# Mutating a nanobody against a LytTR family regulator

The site on this LytTR family transcriptional regulator from Capnocytophaga posed a problem of mixed chemistry. A small nonpolar patch lay among lysines and arginines, so a binder had to cover hydrocarbon while accommodating long, flexible, positively charged side chains. All structures and binding outcomes here were computed, and none came from an assay.

Target sequence: MGACKEQWAAFVWAYAQNYHAQQQGFERLSIRTAEGIELIPLASILYLQSDKGYTTFCLESRETILISKVLKVYEALLPASQFIRCHQSYLVNARYVRKYYKEGILELTTGEHIPVAERRRELVQQWLMKSE

Starting nanobody: QVQLQESGGGLVQPGGSLRLSCAASGDIRRIDDVGWYRQAPGHQRELVAVKSPQGDTYYTESVKGRFTISRDNARKMVYLQMNSLKPEDTAVYYCNADIPEADDPSGETFDYWGQGTQVTVSS

Computed backbone of the complex, before any changes:
Amino acid sequence: MGACKEQWAAFVWAYAQNYHAQQQGFERLSIRTAEGIELIPLASILYLQSDKGYTTFCLESRETILISKVLKVYEALLPASQFIRCHQSYLVNARYVRKYYKEGILELTTGEHIPVAERRRELVQQWLMKSE
Amino acid sequence: QVQLQESGGGLVQPGGSLRLSCAASGDIRRIDDVGWYRQAPGHQRELVAVKSPQGDTYYTESVKGRFTISRDNARKMVYLQMNSLKPEDTAVYYCNADIPEADDPSGETFDYWGQGTQVTVSS
Repeated sequence: MGACKEQWAAFVWAYAQNYHAQQQGFERLSIRTAEGIELIPLASILYLQSDKGYTTFCLESRETILISKVLKVYEALLPASQFIRCHQSYLVNARYVRKYYKEGILELTTGEHIPVAERRRELVQQWLMKSE
Repeated sequence: QVQLQESGGGLVQPGGSLRLSCAASGDIRRIDDVGWYRQAPGHQRELVAVKSPQGDTYYTESVKGRFTISRDNARKMVYLQMNSLKPEDTAVYYCNADIPEADDPSGETFDYWGQGTQVTVSS
């Protein structure tokens, strides 16, 4: 009863924080780690990278967070208006995309080069060309 | 060339069960992540369950303990066992799988989707 109540209260609090952030433009993703609950602002995420059943969150601070869930889960949880699945192994935050090279490379404002899968190039180009 | 086809949907009463099947056909070397998504009228498509090739699973909170995703790699089949069905489970269910191109040595996958199968839970 007590442990369940405490976990439920923490969940409700985290859910409410994510809701308020979305309404005010400060969206956050809540994930459980070995150390507790990590609240990750969506704006801090440069990209996510798949690695053999794990997902690495690569943040603008250069910090990385490794989670044992596949990238497909985060593709579904993160807003499709903000994150582009450009490759089987990459989900990129569009706000950090500076340039798309014809050979299928996204350059981020922070300098990273992210591959774009050949079959996804037209979709990515159309996504990037949207005016709003 | 690669195609996914769902089956097993239908009309069921609350508390009932259904088993959805998804058959993958074509020139397939392997199937990586598999998943089931659903879409109710007027709603966005949502993830229901995922199973990695290593066997790790994910279920959206509303179906945990009631739904089970499984796969048969030899037969190229994906399944969703749905128990204790509720009216809010009513939707078109889509099979999804990450499958590499047959001739691509990079091993790059692309997501494939079935046409969907209707599940209706009504009292």

Residues were numbered sequentially along each chain, without an antibody numbering scheme. A script chose the mutations, and each mutant was compared with its parent sequence, the best design up to that point.

## Q54E/S106T

Binder Gln54, in CDR2, grazed target Gly53, while Ser106, in CDR3, had no lasting contact. Binding of Q54E/S106T was expected to be on par with that of the parent sequence, which was kept. Neither new residue contacted the target steadily, which probably explained the tolerance.

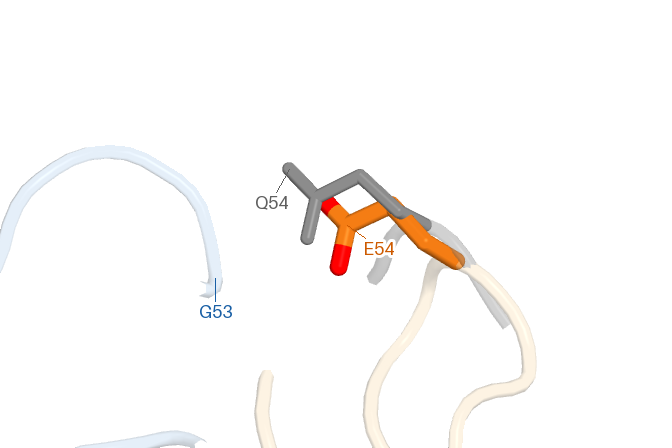
Q54E near target Gly53, with the old side chain gray, the new one orange and target residues blue. These views use one predicted model apiece and draw its polar contacts as dashes; a bond that most other predictions lack is treated as absent in the text.

## E101K/D111S

In CDR3, Glu101 and Asp111 formed salt bridges with target Arg119 and Arg120, respectively. E101K/D111S was predicted to leave the binder far less able to bind. No reliable pose emerged. Removing two acids and adding a lysine near arginines plausibly turned attraction into repulsion.

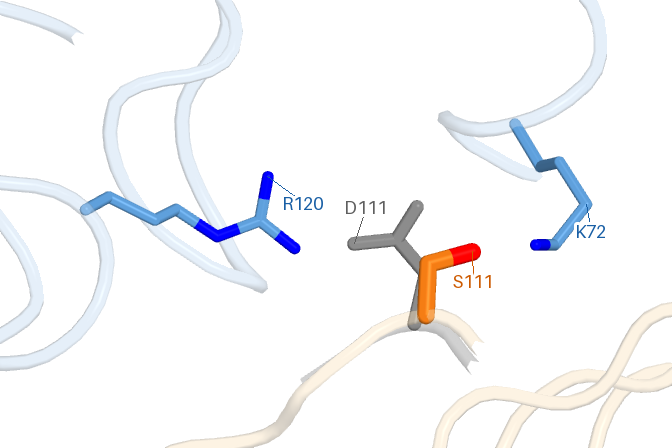
D111S with target Lys72 and Arg120.

## Y58K/Y112G

Tyr58 in CDR2 lay against target Val73, and Tyr112 in CDR3 hydrogen-bonded to target Arg119. With Y58K/Y112G, modelled engagement was severely impaired. The binder could not be placed with confidence. Losing two rings and adding a positive charge near a basic surface may both have hurt.

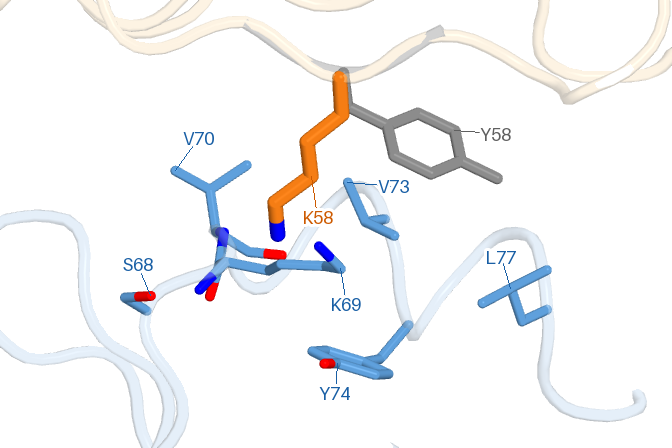
Y58K laid onto the parent's pose, near target Lys69, Val73 and Leu77.

## D98Y/F110Y

In CDR3, Asp98 formed a salt bridge with target Lys72, and Phe110 rested on target Arg119. For D98Y/F110Y, expected binding was far weaker than the parent's. The pose was uncertain. Loss of the lysine's charge partner was a likely cause, though neither mutation was tested alone.

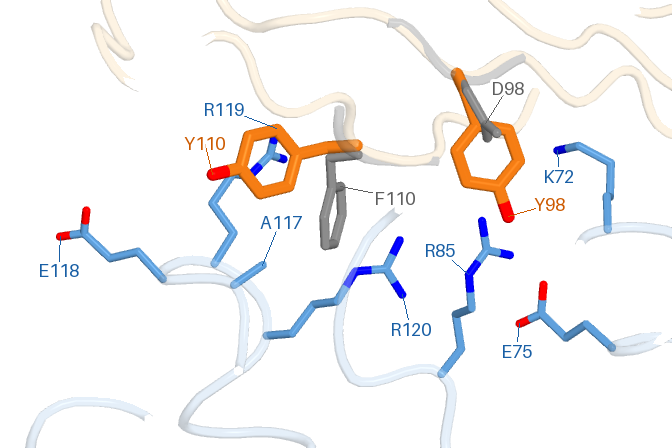
D98Y/F110Y laid onto the parent's pose, near target Lys72, Arg119 and Arg120.

## V50I/S52A

In CDR2, Val50 contacted target Lys72, and Ser52 only brushed target Val70. V50I/S52A was predicted to leave the binder better able to bind, and it became the parent sequence.

Ile50 reached both Lys72 and Val73 of the target, and Ala52 settled against Val70. The pose shifted: binder Asp56 gained packing and hydrogen bonds with target Ser68, including one between backbones, while binder Asp111 lost its salt bridge to Arg120. An added methyl and a removed hydroxyl probably suited the nonpolar patch.

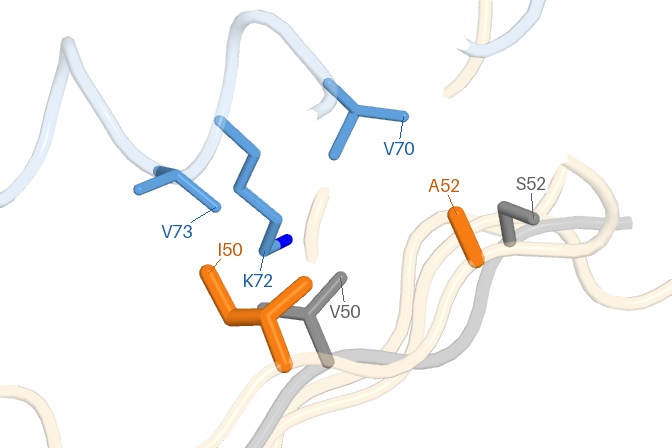
V50I/S52A with target Val70, Lys72 and Val73.

## I50V/Q54E

Binder Ile50 spanned target Lys72 and Val73, and binder Gln54 now leaned on target Lys52. With I50V/Q54E, predicted engagement was impaired. Val50 kept both partners, but Glu54 had no stable contact. In a shifted pose, binder Ala52 left Val70 and Asp56 loosened on Ser68, although Asp111 regained Arg120. Isoleucine may have helped seat CDR2.

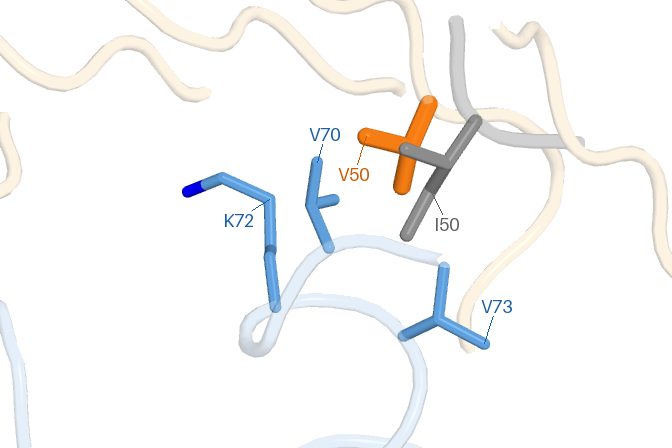
I50V with target Val70, Lys72 and Val73.

## A52T/Y58R

Binder Ala52 touched target Val70, while binder Tyr58 covered target Lys69, Val73 and Leu77. Binding of A52T/Y58R was expected to be much weaker than the parent's. No dependable pose was found. Threonine may have crowded Val70, or arginine may have repelled Lys69.

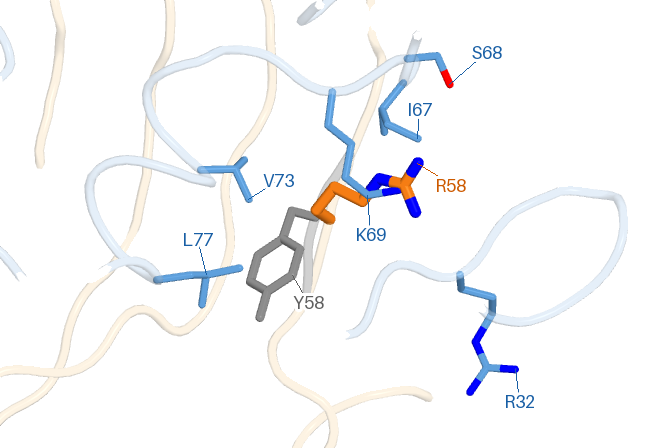
Y58R laid onto the parent's pose, near target Arg32, Lys69, Val73 and Leu77.

## Y58L/F110I

Aliphatic side chains replaced two binder rings: Tyr58, on target Lys69, Val73 and Leu77, and Phe110, on target Arg119. The mutant was predicted to be far less able to bind. Its placement was unresolved, but hydrophobicity alone seemed insufficient at one or both positions.

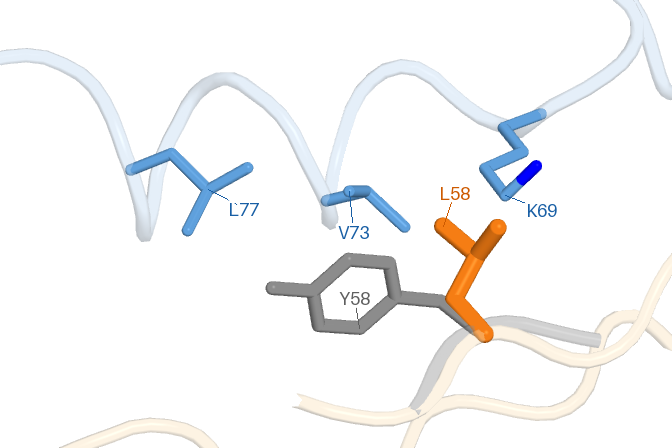
Y58L laid onto the parent's pose, near target Lys69, Val73 and Leu77.

## D56T/E108D

Asp56 in CDR2 hydrogen-bonded to target Ser68, and Glu108 in CDR3 lay against target Ala117. With D56T/E108D, computed engagement was badly impaired.

The pose moved, and Asp108 formed salt bridges with target Arg119 and Arg120. However, Thr56 scarcely reached Ser68, and binder Ala52, Tyr58 and Glu61 lost target Val70, Leu77 and Arg32, respectively. New charge pairs apparently could not repay a loosened CDR2.

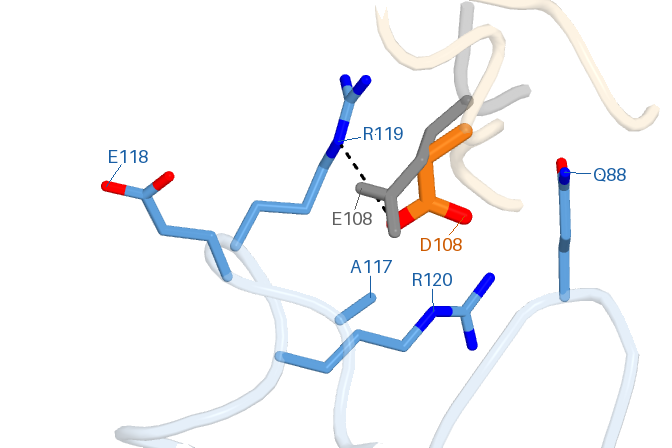
E108D with target Gln88, Ala117, Arg119 and Arg120.

## Q54T/D98L

Binder Gln54 touched target Lys52, and binder Asp98 held its salt bridge to target Lys72. For Q54T/D98L, expected binding was weaker than the parent's. The binder adopted a different pose, with Leu98 on target Arg119 and Thr54 skimming target Glu75 and Ala80. This suggested that the salt bridge had helped orient it.

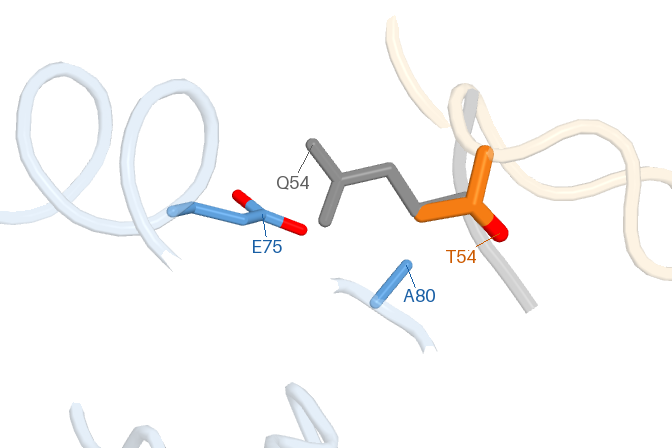
Q54T near target Glu75 and Ala80, with the parent laid onto the new pose.

## A52S/D56E

Binder Ala52 sat on target Val70, and binder Asp56 hydrogen-bonded to target Ser68. A52S/D56E was predicted to leave the binder much less able to bind. There was no trustworthy pose to inspect. The restored hydroxyl, the longer acid or both may have spoiled a close fit.

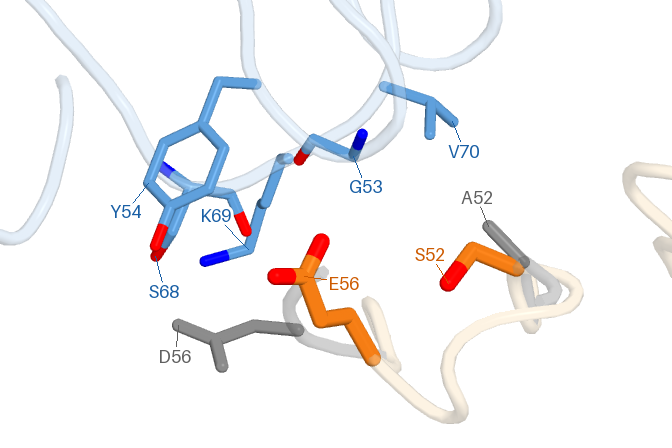
A52S/D56E laid onto the parent's pose, near target Ser68, Lys69 and Val70.

## Q54D/G55L

In CDR2, Gln54 contacted target Lys52, and Gly55 lightly touched target Gly53 and Ser68. With Q54D/G55L, modelled engagement was impaired.

Asp54 had no steady partner, while Leu55 reached target Gly53, Tyr54, Ser68 and Lys69. Binder Ala52 lost Val70, and Asp56 lost its hydrogen bonds to Ser68. The bulky leucine probably gained its contacts by displacing its neighbours.

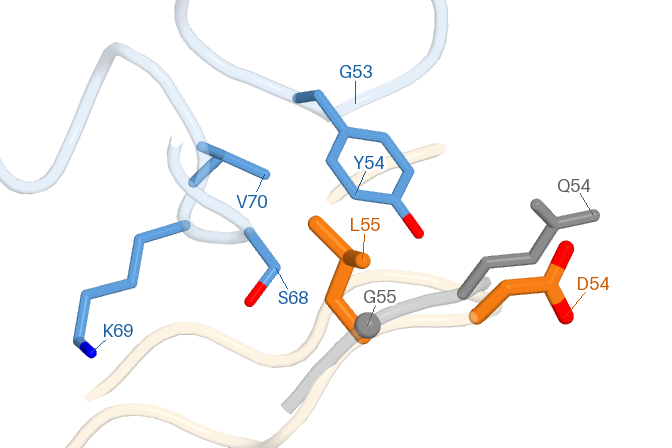
Q54D/G55L near target Gly53, Tyr54, Ser68 and Lys69, with the parent laid onto the new pose.

## D33I/Q54E

Asp33 in CDR1 lay against target Val70 and Lys72 without forming a salt bridge, and binder Gln54 touched target Lys52. Binding of D33I/Q54E was expected to be stronger than the parent's, and both mutations were carried forward.

Both new residues kept the same partners, so contacts alone did not explain the gain. Isoleucine plausibly matched the valine and the lysine's hydrocarbon stem while avoiding the cost of burying an acid. Glu54 may also have benefited from the charge of Lys52.

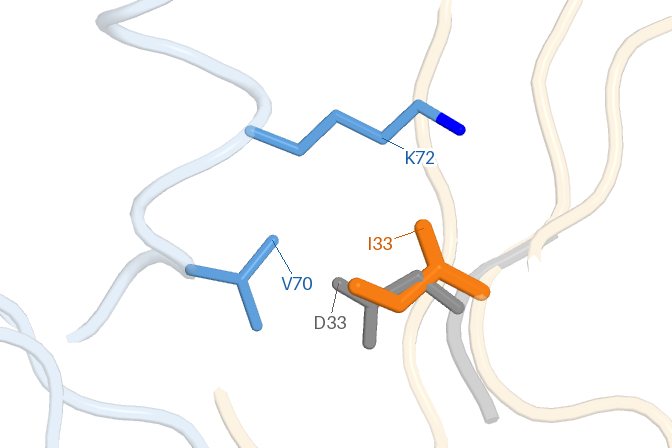
D33I with target Val70 and Lys72.

## D56Y/F110W

Binder Asp56 touched target Ser68 and Lys69, sharing a backbone hydrogen bond with the serine, and binder Phe110 rested on target Arg119. D56Y/F110W was predicted to leave the binder far less able to bind.

Tyr56 met target Lys69 and Val70 but lacked the backbone bond, while Trp110 covered target Arg119 and Arg120. Binder Leu47, Ala52 and Tyr58 lost target Val73, Val70 and Leu77, respectively, suggesting that the larger rings disturbed the central packing.

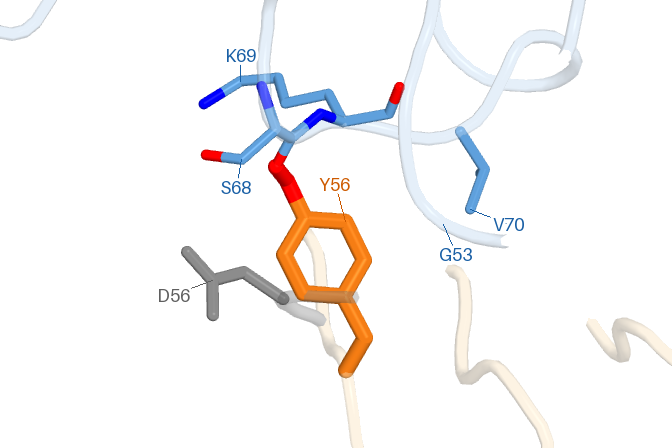
D56Y near target Ser68, Lys69 and Val70, with the parent laid onto the new pose.

## G55S/F110P

Binder Gly55 grazed target Gly53 and Ser68, and binder Phe110 still lay on target Arg119. With G55S/F110P, predicted engagement was enhanced, and this mutant became the parent sequence.

Ser55 settled against Gly53, while Pro110 hardly reached Arg119. Binder Gly107 gained a backbone hydrogen bond to target Gln88, and binder Thr109 lost one to Arg119. Serine may have filled a small gap, and proline may have stiffened CDR3, but their effects could not be separated.

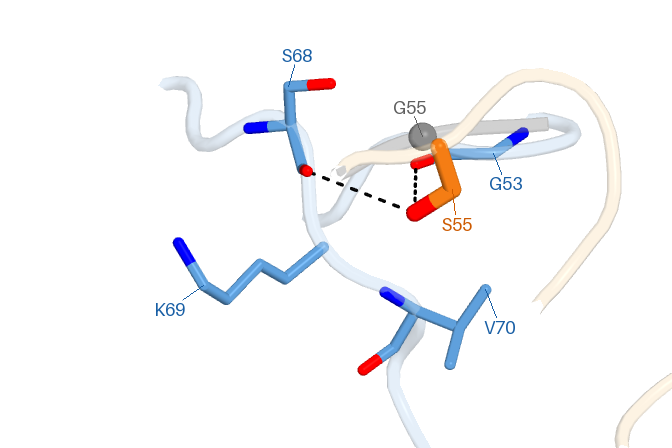
G55S with target Gly53, Ser68, Lys69 and Val70.

## S55Y/Y58W

Binder Ser55 touched target Gly53, and binder Tyr58 covered target Lys69, Val73 and Leu77. For S55Y/Y58W, expected binding was far weaker than the parent's. Trp58 kept the same partners and Tyr55 added target Lys52, but binder Ile33, Leu47 and Ala52 lost target Lys72, Val73 and Val70, respectively. The extra bulk probably propped the surfaces apart.

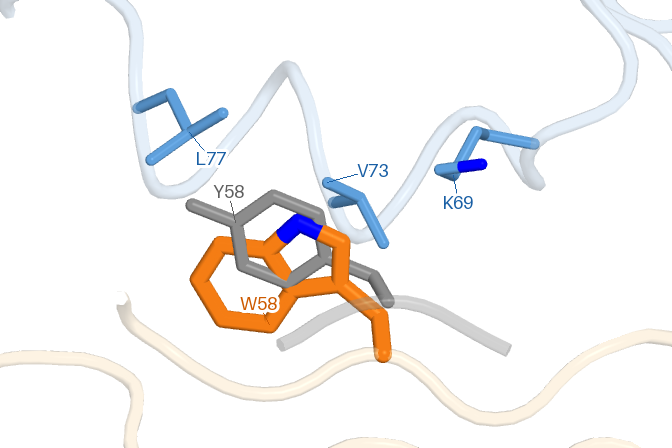
Y58W with target Lys69, Val73 and Leu77.

## The final design and what the target wants

The best design was the G55S/F110P mutant, carrying D33I/V50I/S52A/Q54E/G55S/F110P in all. It had a confidently modelled interface and was predicted to bind far better than the starting nanobody.

Final sequence: QVQLQESGGGLVQPGGSLRLSCAASGDIRRIDIVGWYRQAPGHQRELVAIKAPESDTYYTESVKGRFTISRDNARKMVYLQMNSLKPEDTAVYYCNADIPEADDPSGETPDYWGQGTQVTVSS

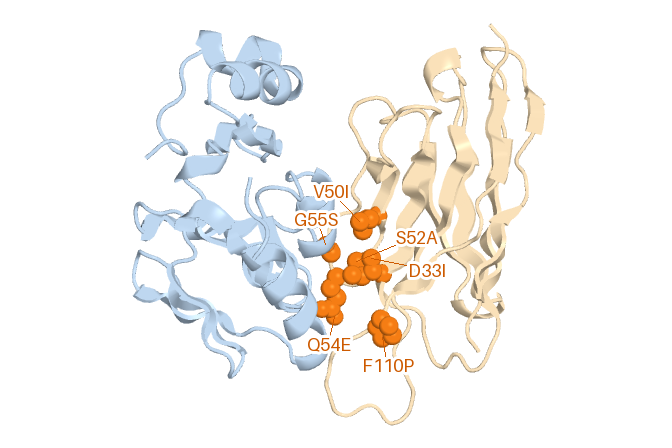
The whole final complex, with the target pale blue, the binder pale orange and side chains that differ from the start as orange spheres.

The predictions favored a close nonpolar fit over target Val70, Val73 and the stem of Lys72, supplied by binder Ile33, Leu47, Ile50 and a small Ala52. They also favored keeping binder Tyr58 across target Lys69, Val73 and Leu77, and binder Asp56 beside target Ser68. Every mutant replacing either fared far worse, although each carried a second mutation.

Around this core, the favored design paired the charge of target Lys72 with binder Asp98 and Asp111, aided by a hydrogen bond from Asn96. Binder Glu108 formed a salt bridge with target Arg120, and the CDR3 backbone hydrogen-bonded to target Gln88. Binder position 55 suited a small side chain, and position 110 did not require an aromatic ring.

The predictions disfavored mutants that removed CDR3 acids, added positive charge near the basic surface or put bulky residues at binder positions 55 and 56. Extra contacts at the rim did not pay when the central packing was lost.